# Side-chain swaps in a nanobody against a DUF2958 protein

A tyrosine on one strand of the target stood out in the binding site: its backbone paired with the nanobody's CDR3 loop, while aromatic side chains from CDR2 lay against it. The target was a DUF2958 domain-containing protein from Bacillota, and the binder was a 124-residue nanobody (VHH). All structures and binding outcomes were computational estimates, and none was measured.

Target sequence: MVKLMTKRIEQSLLQHPLSSQNGKGFNAEIAVMFYNSEGPGTWILTEGEKQENGDWLLFGYCCIWEWEWGYVMLSELEELEFSIKEFKDAAGRKVKEYV

Starting nanobody: QVQLQESGGGLVQAGGSLRLSCTTSGRTSSIKSLSWFRQAPGEEREFVGAIFVKSGYTYYADSVKGRFTISRDNAKNTFYLQMNSLKTEDTAVYYCAANLGLIASVSAGSYKYWGQGTQVTVSS

Modelled complex:
Amino acid sequence: MVKLMTKRIEQSLLQHPLSSQNGKGFNAEIAVMFYNSEGPGTWILTEGEKQENGDWLLFGYCCIWEWEWGYVMLSELEELEFSIKEFKDAAGRKVKEYV
Amino acid sequence: QVQLQESGGGLVQAGGSLRLSCTTSGRTSSIKSLSWFRQAPGEEREFVGAIFVKSGYTYYADSVKGRFTISRDNAKNTFYLQMNSLKTEDTAVYYCAANLGLIASVSAGSYKYWGQGTQVTVSS
Repeated sequence: MVKLMTKRIEQSLLQHPLSSQNGKGFNAEIAVMFYNSEGPGTWILTEGEKQENGDWLLFGYCCIWEWEWGYVMLSELEELEFSIKEFKDAAGRKVKEYV
Repeated sequence: QVQLQESGGGLVQAGGSLRLSCTTSGRTSSIKSLSWFRQAPGEEREFVGAIFVKSGYTYYADSVKGRFTISRDNAKNTFYLQMNSLKTEDTAVYYCAANLGLIASVSAGSYKYWGQGTQVTVSS
């Protein structure tokens, strides 16, 4: 199990709680971006909420086989083990820059 | 491989409550999340909310947050949508849809497995 959360990522997500960017679509600011280094998967995450158990519910524009807006649990990304990486330098940019 | 069937729809007065059920069958262990959608006449299907099966965590569209609750029967393959403080604008056909992947999409077009729908009518 790979741990993806860092203090920097947490601070970025705290600036963008769930529903905070409603209506912005592709103009939404990215909080964190993950990708699968060994297969399909890109998660451009714009919002998040820390759960009572320490997990995170994340929202963004995501692609495994097709691009879609949706929710994902951080713990379920971590279950893909060492293949999931953070795409550095995405935080603060707009979703439209990567689609 | 996954079958879904909604039940529990009906006519209810504004301010009232109703509980919908979504019974799953087939390869139900593959379901990672279950979403509820609704469709009013002449409208597209609208995301209502979802539950992640493993964590039990739920989330809701802003229009229903605080009024609707999604839950799961741990012993059976049944999910519930508890609808409280119903408004006339909640009138719609309600659908459940299953997601077998990591992303619980807010877009109806991303779902392969649907129930047949159950009508909810809220009278003033």

Residues were numbered sequentially along each chain, not by an antibody scheme. In the starting model, binder A104 and V106 formed backbone hydrogen bonds with that tyrosine, target Y71, and with target W69, respectively. Each candidate carried one swap in the binder and was compared with the incumbent, the best design up to that point.

(1) S105->M replaced a CDR3 serine that hydrogen-bonded to target E68 and to the backbone of target W69. In the predictions, the swap seemed to hurt binding badly. The complex could not be modelled reliably, perhaps because methionine is longer and lacks the hydroxyl needed for those bonds.

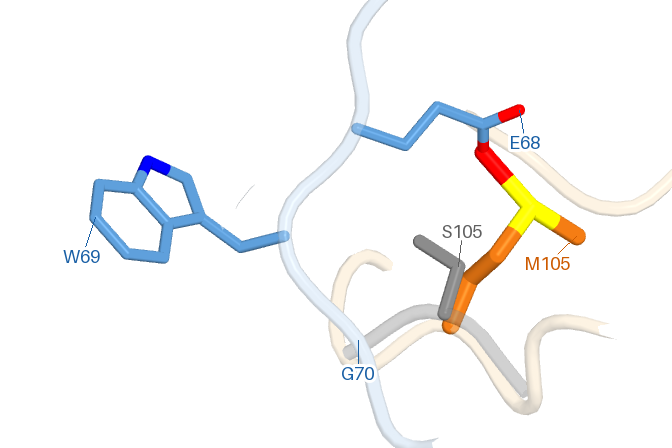
S105->M is shown with the old side chain in gray, the new one in orange, and target E68, W69 and G70 in blue. The close-ups each come from a single predicted structure, whose polar contacts are dashed; only those that persist from model to model count as bonds in the text.

(2) S105->T kept a hydroxyl where serine bonded to target E68 and W69, and added a methyl group. When introduced, it severely impaired predicted binding. No dependable binding geometry emerged, which suggested that a hydroxyl was not enough and that even a small branch crowded the site or distorted the loop.

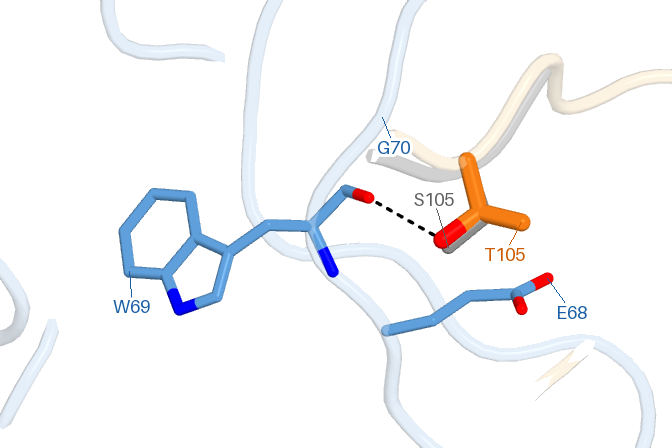
S105->T is shown beside target E68, W69 and G70.

(3) S105->H offered the same partners, target E68 and W69, a ring capable of hydrogen bonding. The modelled hold on the target was far looser. The binder's placement was again uncertain, plausibly because the ring was too large, and serine stayed.

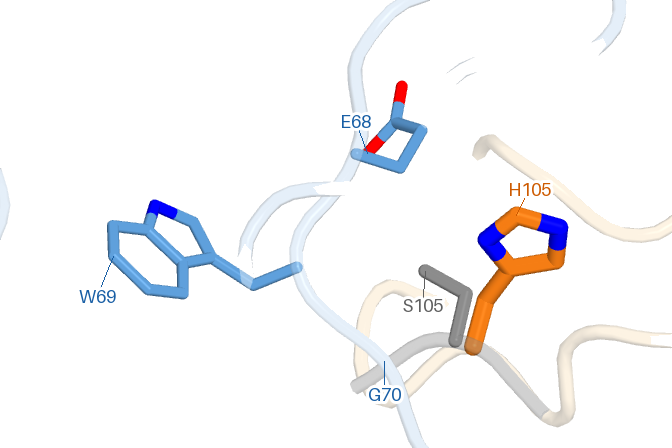
S105->H is shown with target E68, W69 and G70.

(4) S110->K replaced another CDR3 serine that hydrogen-bonded to target E68. The swap seemed to help predicted binding, and this candidate became the incumbent. The lysine lay against target E66 and E68, formed a salt bridge with E66 and hydrogen-bonded to the W67 backbone. Its reach and positive charge probably suited this acidic stretch.

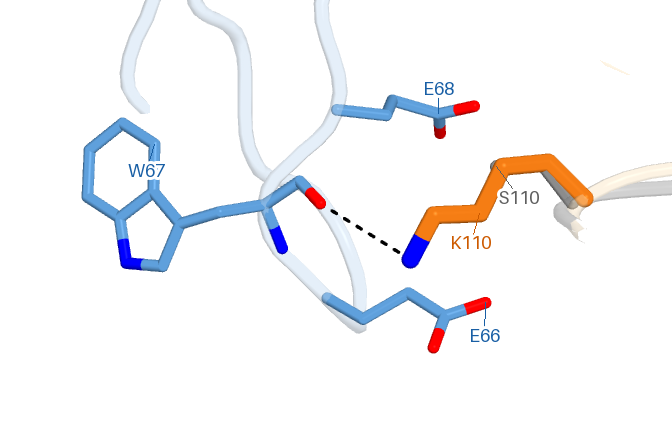
S110->K is shown beside target E66, W67 and E68.

(5) N99->D placed a negative charge at a CDR3 position with no consistent target contact. Introducing it impaired computed binding, and it was dropped. The aspartate found no regular partner either, and binder L102 lost its contact with target E76. Repulsion from the acidic target surface was a possible cause, although no direct contact showed it.

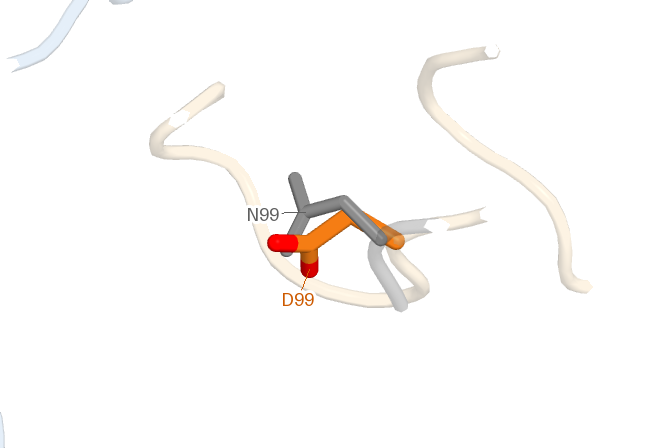
N99->D is shown with no target residue close enough to be drawn.

(6) Y57->F removed the hydroxyl from a CDR2 tyrosine that, in the incumbent, rested on target Q51 and M73. The predicted hold was about the same, so tyrosine remained. Phenylalanine kept both contacts and also touched target N53, suggesting that the hydroxyl contributed little.

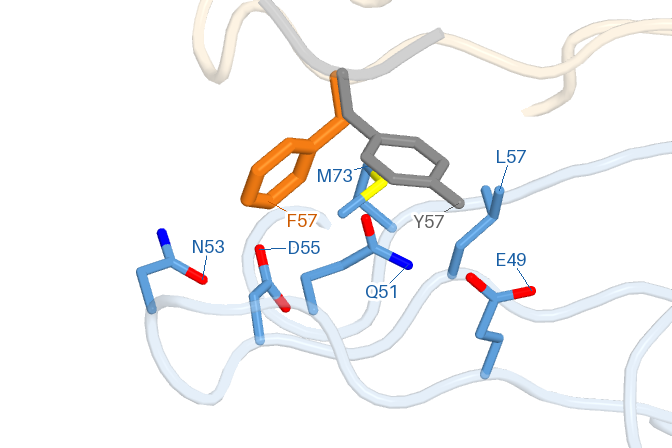
Y57->F is shown among target residues including Q51, N53 and M73.

(7) L102->N put a polar amide in place of a CDR3 leucine that touched target I64, E76 and L80. It seemed to hurt binding in the model and was not kept. The asparagine contacted only target V72, and was probably a poor match for this largely hydrophobic patch.

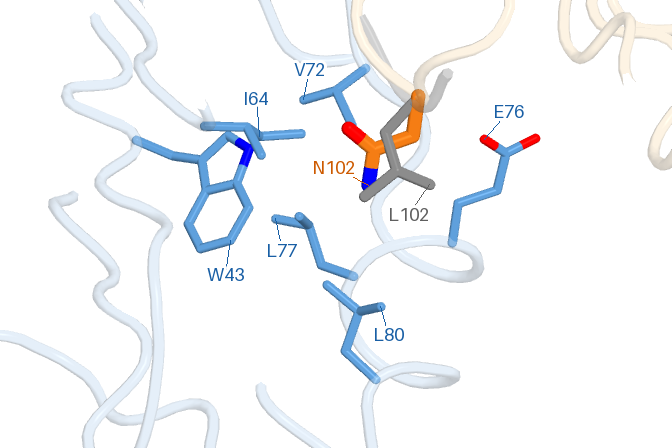
L102->N is shown near target I64, V72, E76 and L80.

(8) N99->R gave a long, positive side chain to the position where asparagine had no regular target partner. Once introduced, it improved predicted binding and was carried forward alongside K110. The arginine formed a salt bridge with target E68. Together with the aspartate result, this pointed to a preference for positive charge that could reach the glutamate.

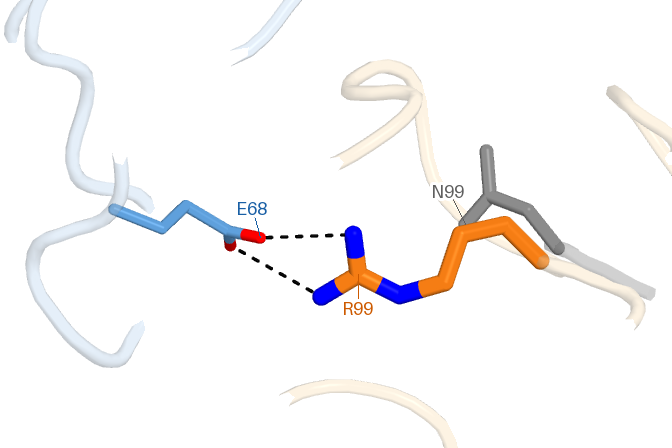
N99->R is shown with target E68.

(9) K110->S restored the original serine in place of the lysine that engaged target E66, W67 and E68. The computed hold was looser, and lysine was retained. Serine offered only its hydrogen bond to target E68, so R99 had apparently not made the lysine's contacts redundant.

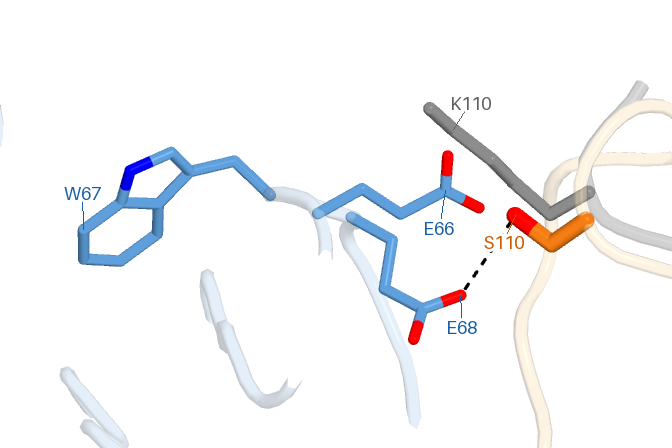
K110->S is shown beside target E66, W67 and E68.

(10) F52->V shrank a CDR2 side chain that lay across target L57, Y71, V72 and M73. The swap seemed to hurt predicted binding greatly. Valine kept L57 and M73 but lost Y71 and V72, probably because it was too short to span the patch. A new contact between binder L102 and target V72 did not make up the loss.

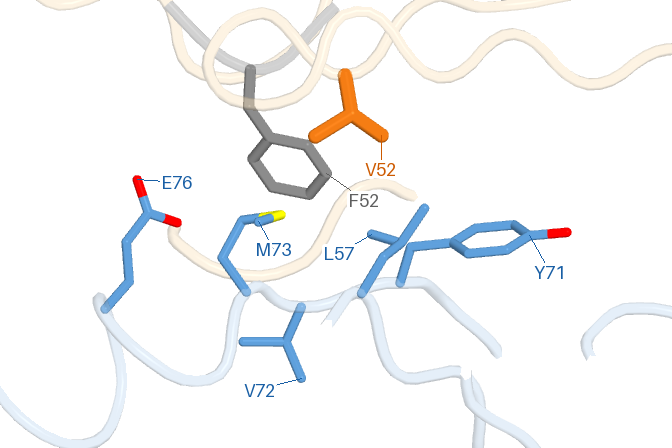
F52->V is shown against target L57, Y71, V72 and M73.

(11) I103->L moved the branch point of a CDR3 side chain nestled against target C62, I64, E68 and G70. In this binder, the swap sharply impaired modelled binding. No trustworthy arrangement of the complex was obtained, leaving no contacts to explain the result. Because the two residues are isomers, shape or backbone preference was a likelier cause than hydrophobicity.

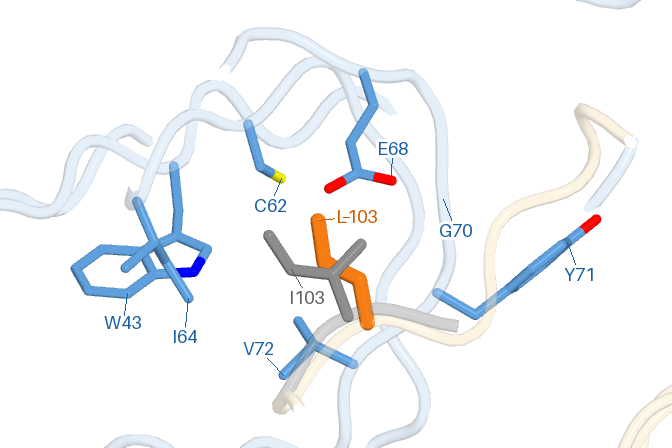
I103->L is shown among target residues including C62, I64, E68 and G70.

(12) F52->Y added a hydroxyl to the ring that covered target L57, Y71, V72 and M73. The predicted hold was much looser. Like valine, tyrosine retained only L57 and M73, and binder Y57 also stopped packing against target N53. The hydroxyl may have displaced the ring, which would mean that this patch required both the size and the nonpolar tip of phenylalanine.

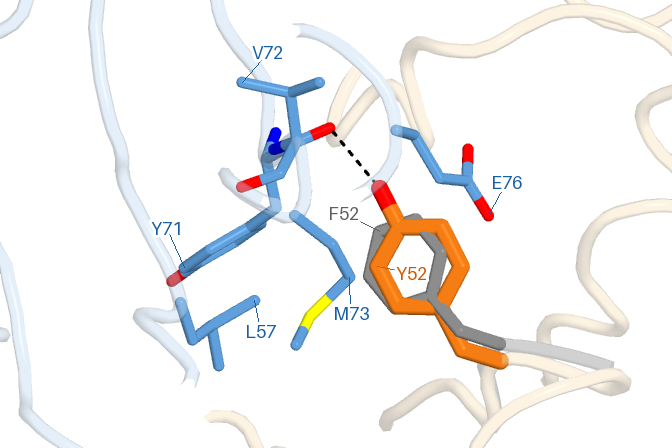
F52->Y is shown against target L57, Y71, V72 and M73.

(13) Y57->M substituted a flexible chain for the tyrosine, which by then touched target Q51, N53, D55 and M73 and hydrogen-bonded to N53. The swap seemed to matter little for computed binding, and the incumbent stood. Methionine touched only Q51 and M73, implying that the ring and its extra contacts were dispensable.

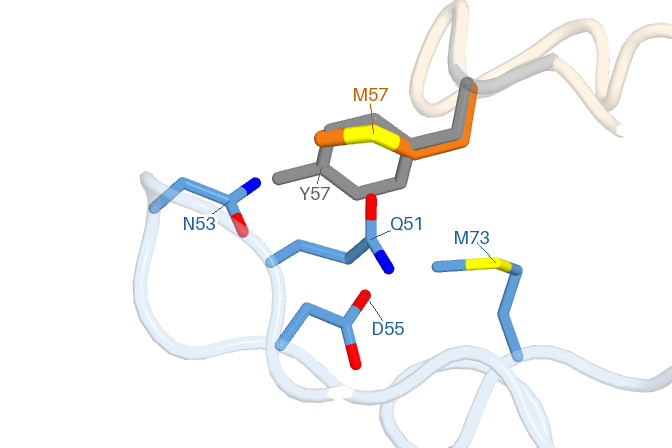
Y57->M is shown with target Q51, N53, D55 and M73.

(14) S105->W put the bulkiest side chain where serine bonded to target E68 and the W69 backbone. Its introduction heavily impaired predicted binding. As with the other replacements here, the model did not settle on a credible complex, consistent with a site that had room only for a very small residue.

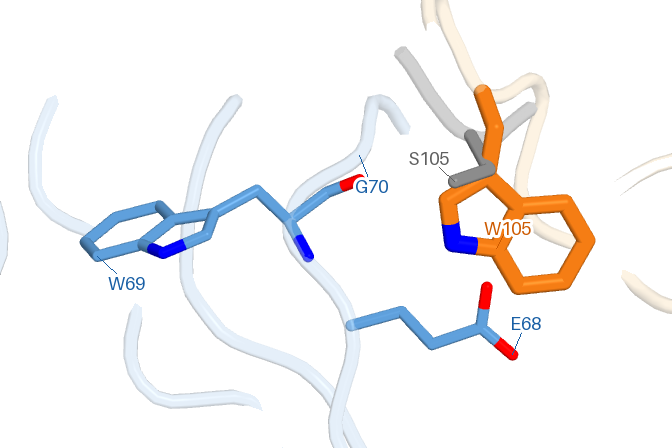
S105->W is shown beside target E68, W69 and G70.

(15) L102->I changed the branching of a leucine whose only contact in the incumbent was target I64. The modelled hold was tighter, and the swap was kept. Isoleucine left I64 and sat against target W43, V72, E76, L77 and L80. It probably filled this patch better than leucine while keeping the nonpolar character that asparagine lacked.

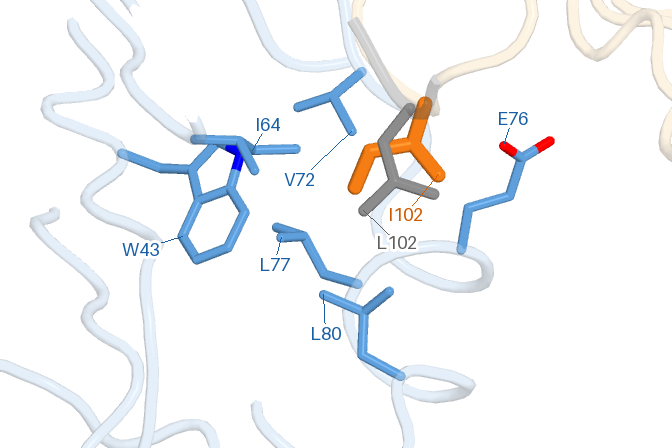
L102->I is shown among target W43, I64, V72, E76, L77 and L80.

(16) Y57->V put a short, branched side chain where tyrosine touched target Q51, N53 and M73 and hydrogen-bonded to N53. It seemed to help predicted binding and was adopted. Valine kept Q51 and M73, gave up N53 and gained target L57. Since phenylalanine and methionine had made little difference, its compact shape or preference for an extended backbone may have mattered more than hydrophobicity alone.

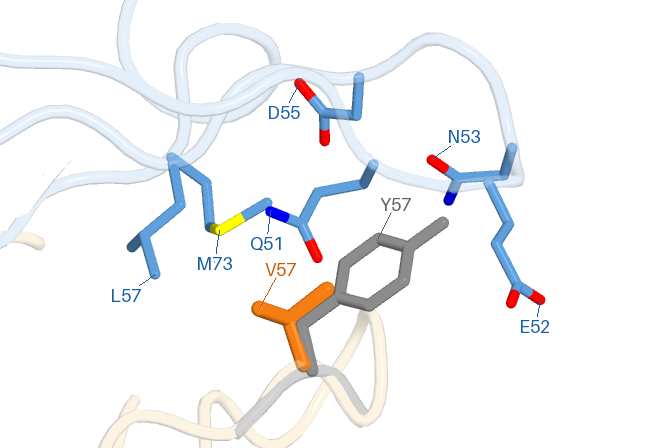
Y57->V is shown near target Q51, N53, L57 and M73.

The best design overall was candidate 16, which combined S110->K, N99->R, L102->I and Y57->V. It was predicted to bind far better than the starting nanobody, and its interface was modelled with confidence.

Final nanobody: QVQLQESGGGLVQAGGSLRLSCTTSGRTSSIKSLSWFRQAPGEEREFVGAIFVKSGVTYYADSVKGRFTISRDNAKNTFYLQMNSLKTEDTAVYYCAARLGIIASVSAGKYKYWGQGTQVTVSS

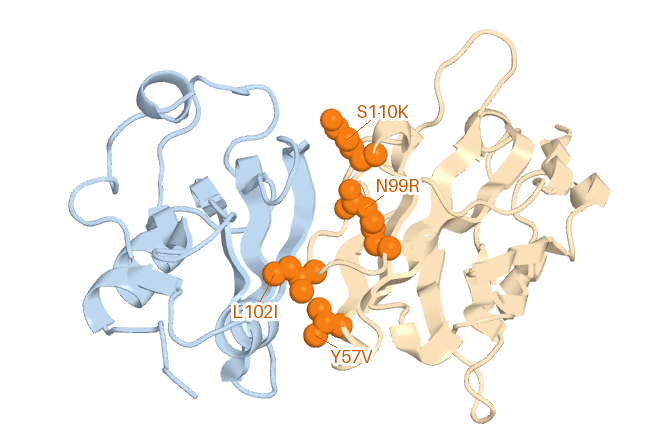
The whole final complex is shown with the target in pale blue, the binder in pale orange, and the side chains that differ from the start as orange spheres.

Taken together, the predictions favored a binder whose CDR3 paired with the target strand at W69 and Y71 and fitted closely around it. That fit called for serine at binder position 105 and isoleucine at 103. Long, positive side chains were preferred opposite the target's glutamates, with binder R99 facing E68 and binder K110 facing E66. The hydrophobic patches favored particular shapes: phenylalanine at binder position 52 over target L57 and Y71 to M73, isoleucine at 102 against target W43, V72, L77 and L80, and valine at 57 beside target L57 and M73. Binder F47, K54, Y59 and D62 also contacted the target, but their contributions were not tested.

The predictions most strongly disfavored enlarging binder S105, replacing I103 with leucine, and shrinking F52 or giving it a hydroxyl. Smaller penalties followed a negative charge at 99, a polar amide at 102 and loss of the lysine at 110. Chemical similarity was a poor guide on this target, since exchanging leucine and isoleucine shifted predicted binding at both 102 and 103, each time in favor of isoleucine.